Q: The target is a bacterial Smr domain-containing protein, with this sequence: MKLKKLDLHGIKHQEVDRMVENFIFLNQADVPLEIVCGNSQRMIDLVIEVLIRVECQDYEQIRFGTVIIRKL

The starting binder is a nanobody, numbered sequentially along its chain: QVQLQESGGGLVQAGGSLRLSCAASGSILSNDTVGWYRQAPGKQREFVAISLTERTLYAGSVKGRFTISRDNAKNTVYLQMNSLEPEDTAVYYCNVNNPYGNYWGQGTQVTVSA

Modelled complex:
Amino acid sequence: MKLKKLDLHGIKHQEVDRMVENFIFLNQADVPLEIVCGNSQRMIDLVIEVLIRVECQDYEQIRFGTVIIRKL
Amino acid sequence: QVQLQESGGGLVQAGGSLRLSCAASGSILSNDTVGWYRQAPGKQREFVAISLTERTLYAGSVKGRFTISRDNAKNTVYLQMNSLEPEDTAVYYCNVNNPYGNYWGQGTQVTVSA
């Protein structure tokens, strides 16, 4: 099964908040969702900050730099 | 594969302090996300504190009173809770998130009496 995916490669850190929030808002009925952060711990942390702010109930990394949102 | 065991909960009077501990069965790495959540009866689980690589976040209701910390040598995460209020009464859960998954402890009860 193919998950809906947001790929953050090449995205500037200042745009991450908006892009991740929009992705979640538009696709929240379609969990699980995939967010690809790349090889950057900084990007992973920025995504997690958004997940905390939107009160995500269940997320996990399946490998370094890939976050799955399982329940919003 | 990480197992988490909370301890340090109990009954305390308002204005008091408690320190919660969370022992991990494996290594907690510096870039693992660790945190504390709580759930009061009849309410949804809520965020309390989270330690990211370079930032620590707190829920507004606990900021200035609670402090999350780590002890790398003991694979242990702490929550120091000061100036406790009856509204802090809840089951407190430890959480670790890393490339292998999202792990939760079983919780420890904190009860703050007036």
């Amino acid at each position: 099964m193919k998950l809906k995916k947001l790929d953050l490669h090449g995205i500037k850190h200042q745009e991450v908040d908006r892009m991740v929030e929009n992705f979640i808002f538009l696709n929240q009925a379609d969990v699980p969702l995939e967010i690809v952060c790349g090889n950057s711990q900084r990007m992973i942390d920025l995504v997690i900050e958004v997940l905390i702010r939107v009160e995500c109930q269940d997320y996990e990394q399946i490998r370094f730099g890939t976050v799955i949102i399982r329940k919003l | 594969q990480v197992q988490l065991q909370e301890s340090g909960g109990g009954l305390v009077q308002a204005g008091g302090s408690l320190r919660l501990s969370c022992a991990a069965s494996g290594s907690i790495l510096s870039n693992d996300t660790v945190g504390w959540y709580r759930q009061a009866p009849g309410k949804q689980r809520e965020f309390v504190a989270i330690s990211l690589t370079e930032r620590t976040l707190y829920a507004g209701s606990v900021k200035g009173r609670f402090t999350i910390s780590r002890d790398n040598a003991k694979n242990t995460v702490y929550l120091q809770m000061n100036s406790l209020e009856p509204e802090d009464t809840a089951v407190y859960y430890c959480n670790v998130n890393n490339p292998y998954g999202n792990y939760w402890g079983q919780g420890t009860q904190v009860t703050v009496s007036a």

A: Every structure and binding outcome here is a computed prediction, not a measurement.

Q: What happens to affinity when N31T and R55K are introduced into the binder?

A: Predicted affinity falls sharply. In the starting design, N31 in CDR1 hydrogen-bonds to the target's Q41, and R55 in CDR2 forms a salt bridge with its E49. The mutant has no reliable bound pose, so these conservative changes cannot be judged separately. The starting design remains the template.

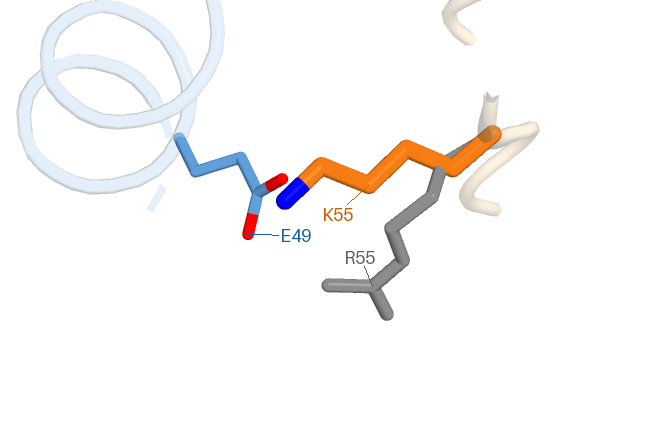
R55K near the target's E49, with the mutant overlaid on the template's pose, the old side chain gray, the new one orange and target residues blue. In every panel, a dashed line is a polar contact in that particular model; the discussion ignores those that don't recur across predictions.

Q: If we swap in I50Y, E54N and N97F, does the binder hold on any differently?

A: Yes, it is predicted to lose much of its hold. In the template, I50 rests against the target's I52, E54 grazes its D45, and N97 in CDR3 hydrogen-bonds to its Q61 and Y59 backbone. Phenylalanine's ring cannot make those bonds, and tyrosine may crowd position 50, but no dependable pose confirms either idea.

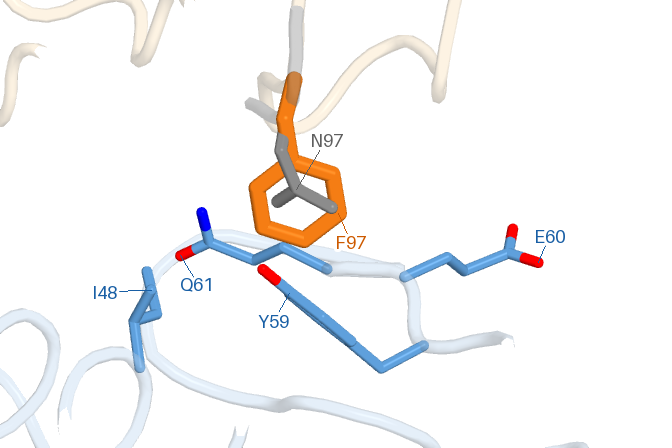
N97F beside the target's I48, Y59, E60 and Q61.

Q: What verdict would you give N31L, N97F and G101K?

A: Unfavourable; predicted binding drops steeply. Two hydrogen-bonding asparagines become hydrophobic, and a long side chain replaces the glycine skimming the target's E60 and Q61. N97F is shared with the previous mutant, which makes it suspect, but it is never tested alone, and the pose is again uncertain.

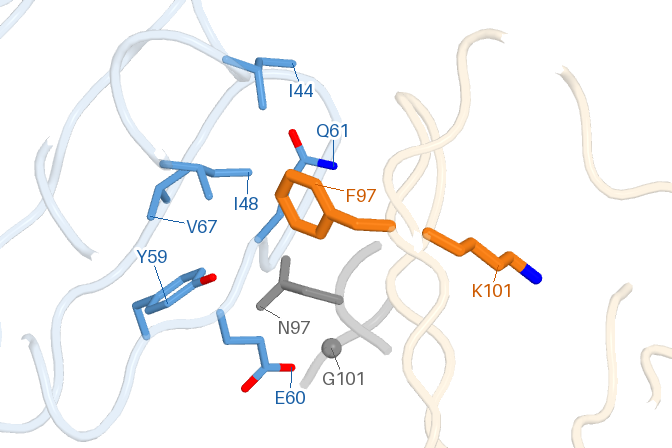
N97F and G101K with the target's I44, I48, Y59, E60, Q61 and V67.

Q: If T53K and N102L were made, would binding suffer?

A: Yes, modelled binding would suffer badly. The binder's T53 hydrogen-bonds to the target's D45 through both backbone and side chain, while N102 bonds to the backbone of the target's Y59. Lysine complements aspartate in charge but may be too long here, and leucine has no polar group. No convincing complex emerges to separate the two.

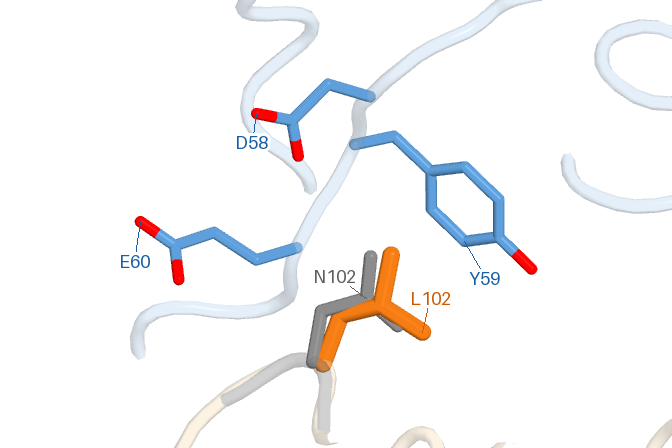
N102L overlaid on the template's pose, near the target's D58, Y59 and E60.

Q: What happens to affinity with N31T and N97K?

A: Predicted affinity rises, and this mutant becomes the template. T31 still touches the target's Q41 and K97 lies against its Y59, though both give up the asparagines' hydrogen bonds. The binder's L57 gains contact with the target's I52, and P99 with its Q61. Meanwhile T33 loosens from the target's I48, and P99 and N102 lose bonds to the target's backbone. Better packing may outweigh those losses, but neither mutation can take sole credit.

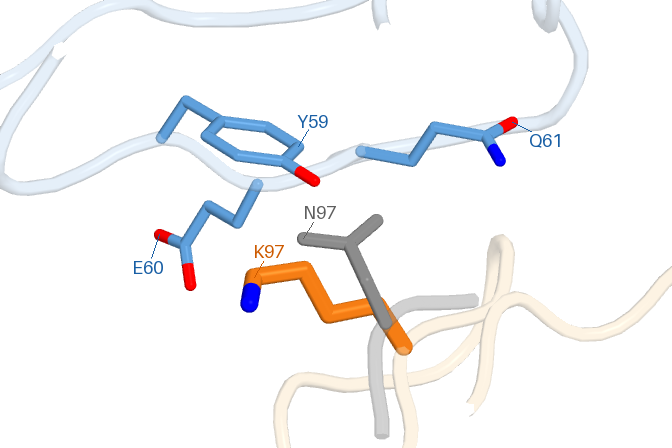
N97K beside the target's Y59, E60 and Q61.

Q: With R55K, N98K and Y100G, does the binder hold on any differently?

A: Yes, it is predicted to hold on far better, and all three carry forward. K55 keeps the salt bridge to the target's E49, and K98, like the asparagine, only brushes its Q61. Y100 had no lasting contact, whereas G100 forms a backbone-to-backbone hydrogen bond with Q61. Glycine's flexibility plausibly lets CDR3 settle against this strand, though its effect is not isolated. Both mutations of the first mutant are now in the template, so context evidently matters.

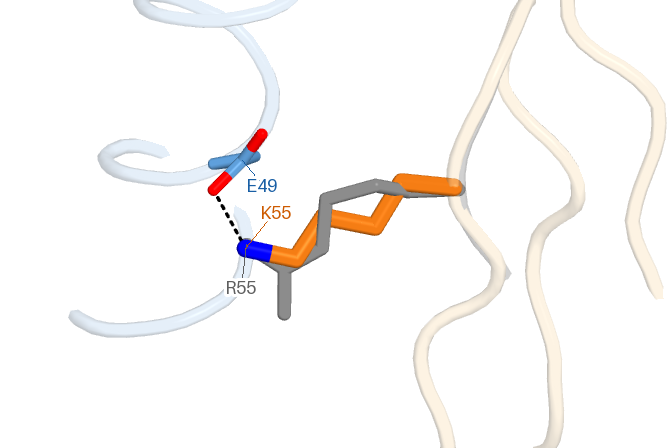
R55K beside the target's E49.

Q: What is your verdict on L29F, K97N and K98R?

A: Unfavourable; computed binding goes down a long way. Neither residue at 29 in CDR1 steadily contacts the target, N97 still rests on its Y59, and R98 stays at the fringe of its Q61. The binder's R45 and N102 even gain hydrogen bonds, to the target's Q57 and Y59. The contacts do not explain the drop.

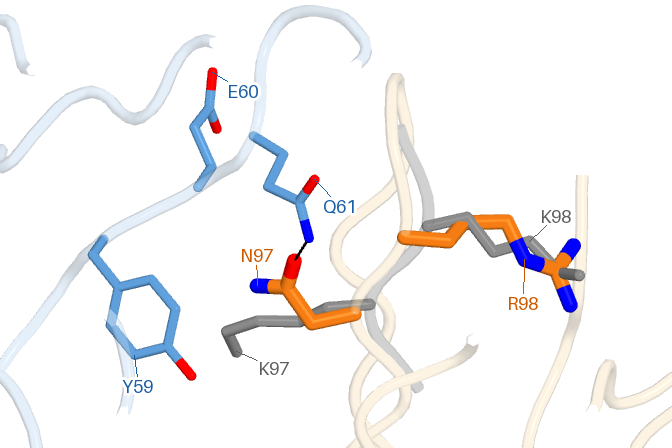
K97N and K98R near the target's Y59, E60 and Q61.

Q: Would binding suffer with I50V and G100N?

A: Yes, severely, according to the prediction. Valine shortens the side chain that meets the target's I52, and asparagine may restrict the backbone shape that lets G100 bond to its Q61. Either could matter, but the mutant's placement is too uncertain to tell.

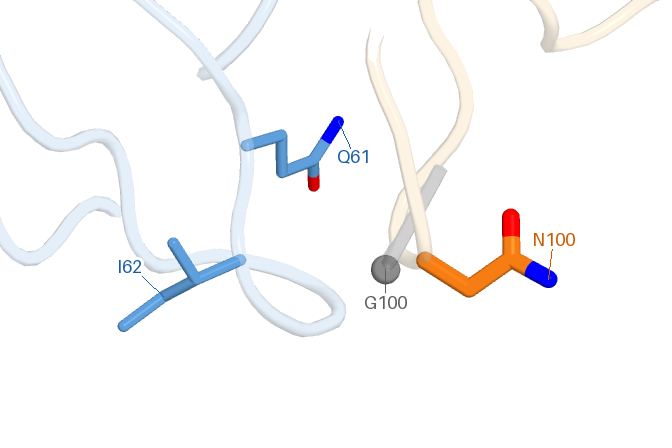
G100N near the target's Q61 and I62.

Q: What do T53S and G101L do to affinity?

A: Predicted affinity falls heavily, with no trustworthy pose. Serine keeps the hydroxyl that T53 offers the target's D45, but lacks the methyl that may help orient it. Leucine adds bulk next to G100, where G101 only grazes the target's Q61. The two effects cannot be separated.

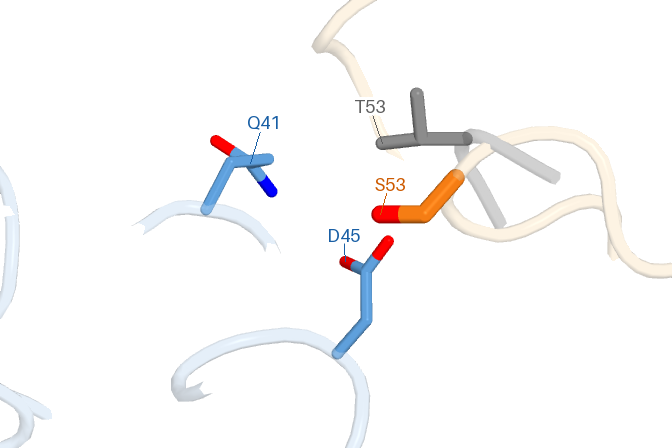
T53S overlaid on the template's pose, near the target's Q41 and D45.

Q: If we swap in L29S alone, does the hold change?

A: Yes, the predicted hold is much weaker. Neither leucine nor serine makes steady contact with the target, so the interface offers no explanation. Leucine may support the shape of CDR1 from within. The earlier drop with phenylalanine here is compatible with that, although that mutant had other changes.

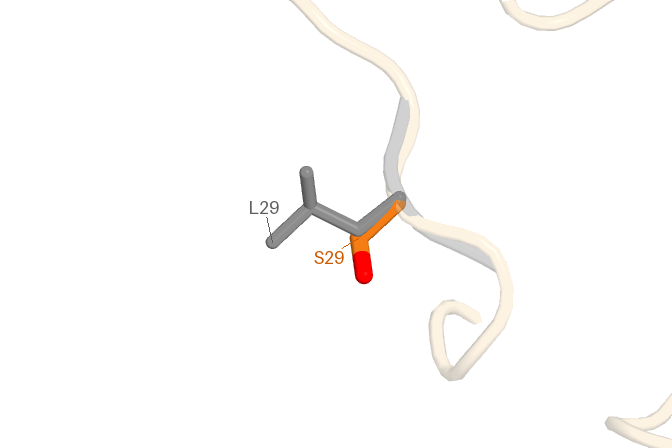
L29S, with no target residue close enough to be drawn.

Q: How would you judge T33H?

A: Favourable; predicted binding goes up, and this becomes the template. T33 in CDR1 only just reached the target's I48 and Y59. Histidine extends further, resting against I48 and hydrogen-bonding to D45, while the binder's L52 loses contact with the target's E49. A ring with polar nitrogens seems well suited to a spot where hydrophobic and acidic helix residues sit together.

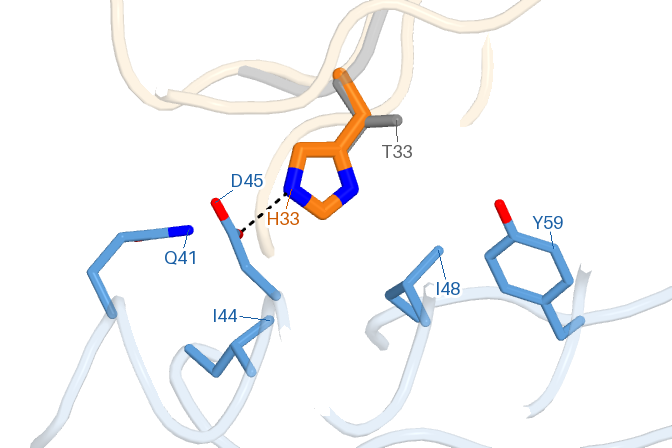
T33H among the target's Q41, I44, D45, I48 and Y59.

Q: If K98L were made, would binding suffer?

A: No, it is expected to hold steady. Both side chains make only glancing contact with the target's Q61, which suggests the charge contributes little here. The template keeps K98.

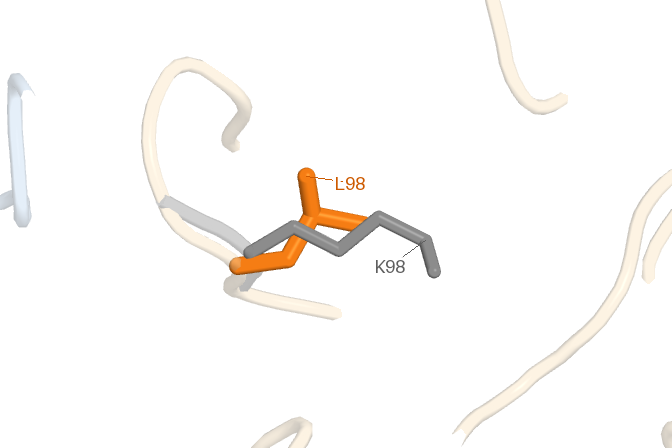
K98L, with no target residue near enough to be shown.

Q: What happens to affinity with L57I?

A: Predicted affinity stays about level. Isoleucine at this CDR2 position lies against the target's E49 and I52 just as leucine does, so either branching pattern appears to fit. L57 stays.

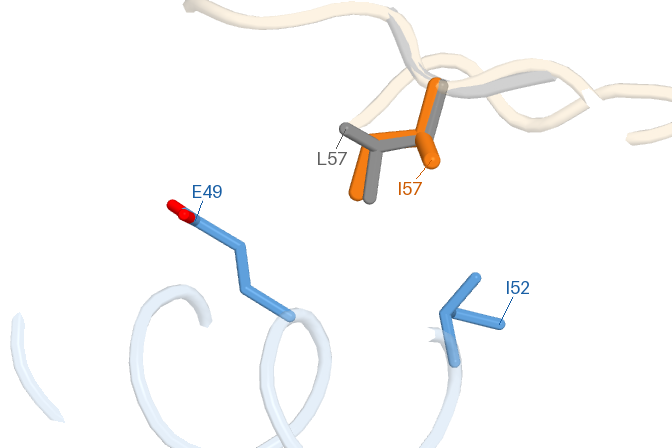
L57I beside the target's E49 and I52.

Q: Do H33S and T53H make the binder hold on any differently?

A: Yes, it loses much of its predicted hold. Both of the binder residues that hydrogen-bond to the target's D45 change at once. Serine is probably too short to bridge D45 and I48, and histidine may be too bulky at 53, but there is no credible pose to check.

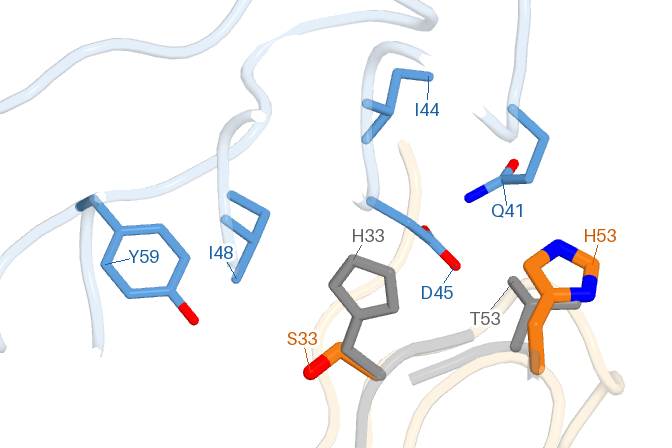
H33S and T53H overlaid on the template's pose, with the target's Q41, I44, D45, I48 and Y59.

Q: What verdict would you give H33G?

A: Unfavourable; modelled binding goes down. Glycine loses the hydrogen bond to the target's D45 and the contact with its I48. The binder's K55, L57 and P99 also lose packing against the target's E49, I52 and R63, respectively. New hydrogen bonds from T31 and N102 apparently do not compensate, which supports the value of histidine's reach.

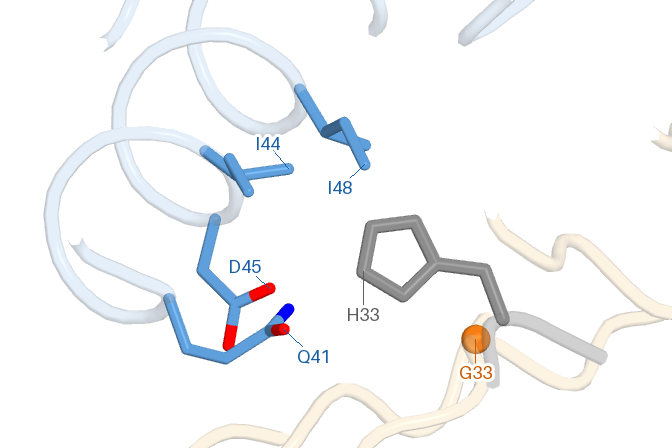
H33G near the target's Q41, I44, D45 and I48.

Q: Would binding suffer with L57Y and P99N?

A: Yes, predicted binding would suffer greatly. Y57 keeps leucine's contacts and adds a hydrogen bond to the target's E49, but the binder's K55 loses its salt bridge to that residue. N99 still touches the target's R63 and F64 and bonds to the F64 backbone, yet loses proline's contact with Q61. Tyrosine may displace the lysine, or CDR3 may miss proline's rigidity. The template stands.

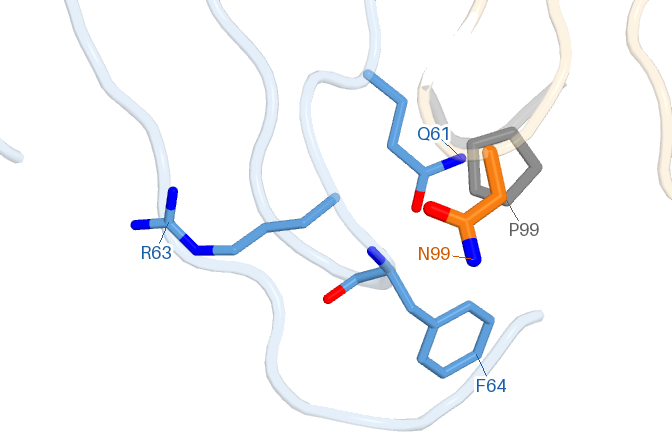
P99N beside the target's Q61, R63 and F64.

Q: Which design comes out best overall?

A: The one carrying N31T, T33H, R55K, N97K, N98K and Y100G. It has a confidently modelled interface and is predicted to bind far better than the start. Its sequence is: QVQLQESGGGLVQAGGSLRLSCAASGSILSTDHVGWYRQAPGKQREFVAISLTEKTLYAGSVKGRFTISRDNAKNTVYLQMNSLEPEDTAVYYCNVKKPGGNYWGQGTQVTVSA

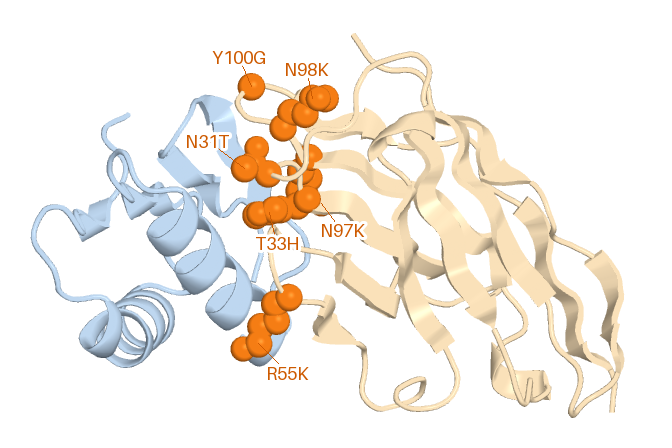
The final complex, with the target pale blue, the binder pale orange and side chains that differ from the start as orange spheres.

Q: What does this target want from a binder?

A: The predictions favour covering a helix and a neighbouring strand together. On the helix, the target's D45 takes hydrogen bonds from the binder's H33 and T53, with H33 and L52 also covering I48. The target's E49 pairs with a positive side chain, K55, and its Q41 meets T31. Its I52 suits hydrophobic partners: F47, I50, and leucine or isoleucine at 57.

Along the strand, the favoured CDR3 lays K97 against the target's Y59, rests P99 on its Q61, R63 and adjoining F64, and bonds to the Q61 backbone through G100. Binder position 98 accepts lysine or leucine.

The clearest things to avoid are stripping the side chain from binder position 33 and putting serine at 29, even though 29 makes no steady contact. Replacing I50, T53, P99 or either glycine at 100 and 101 also looks risky, as does tyrosine at 57 or phenylalanine at 97, though these appear only in combinations. Extra hydrogen bonds alone are a poor guide, since several mutants gain them while predicted binding falls.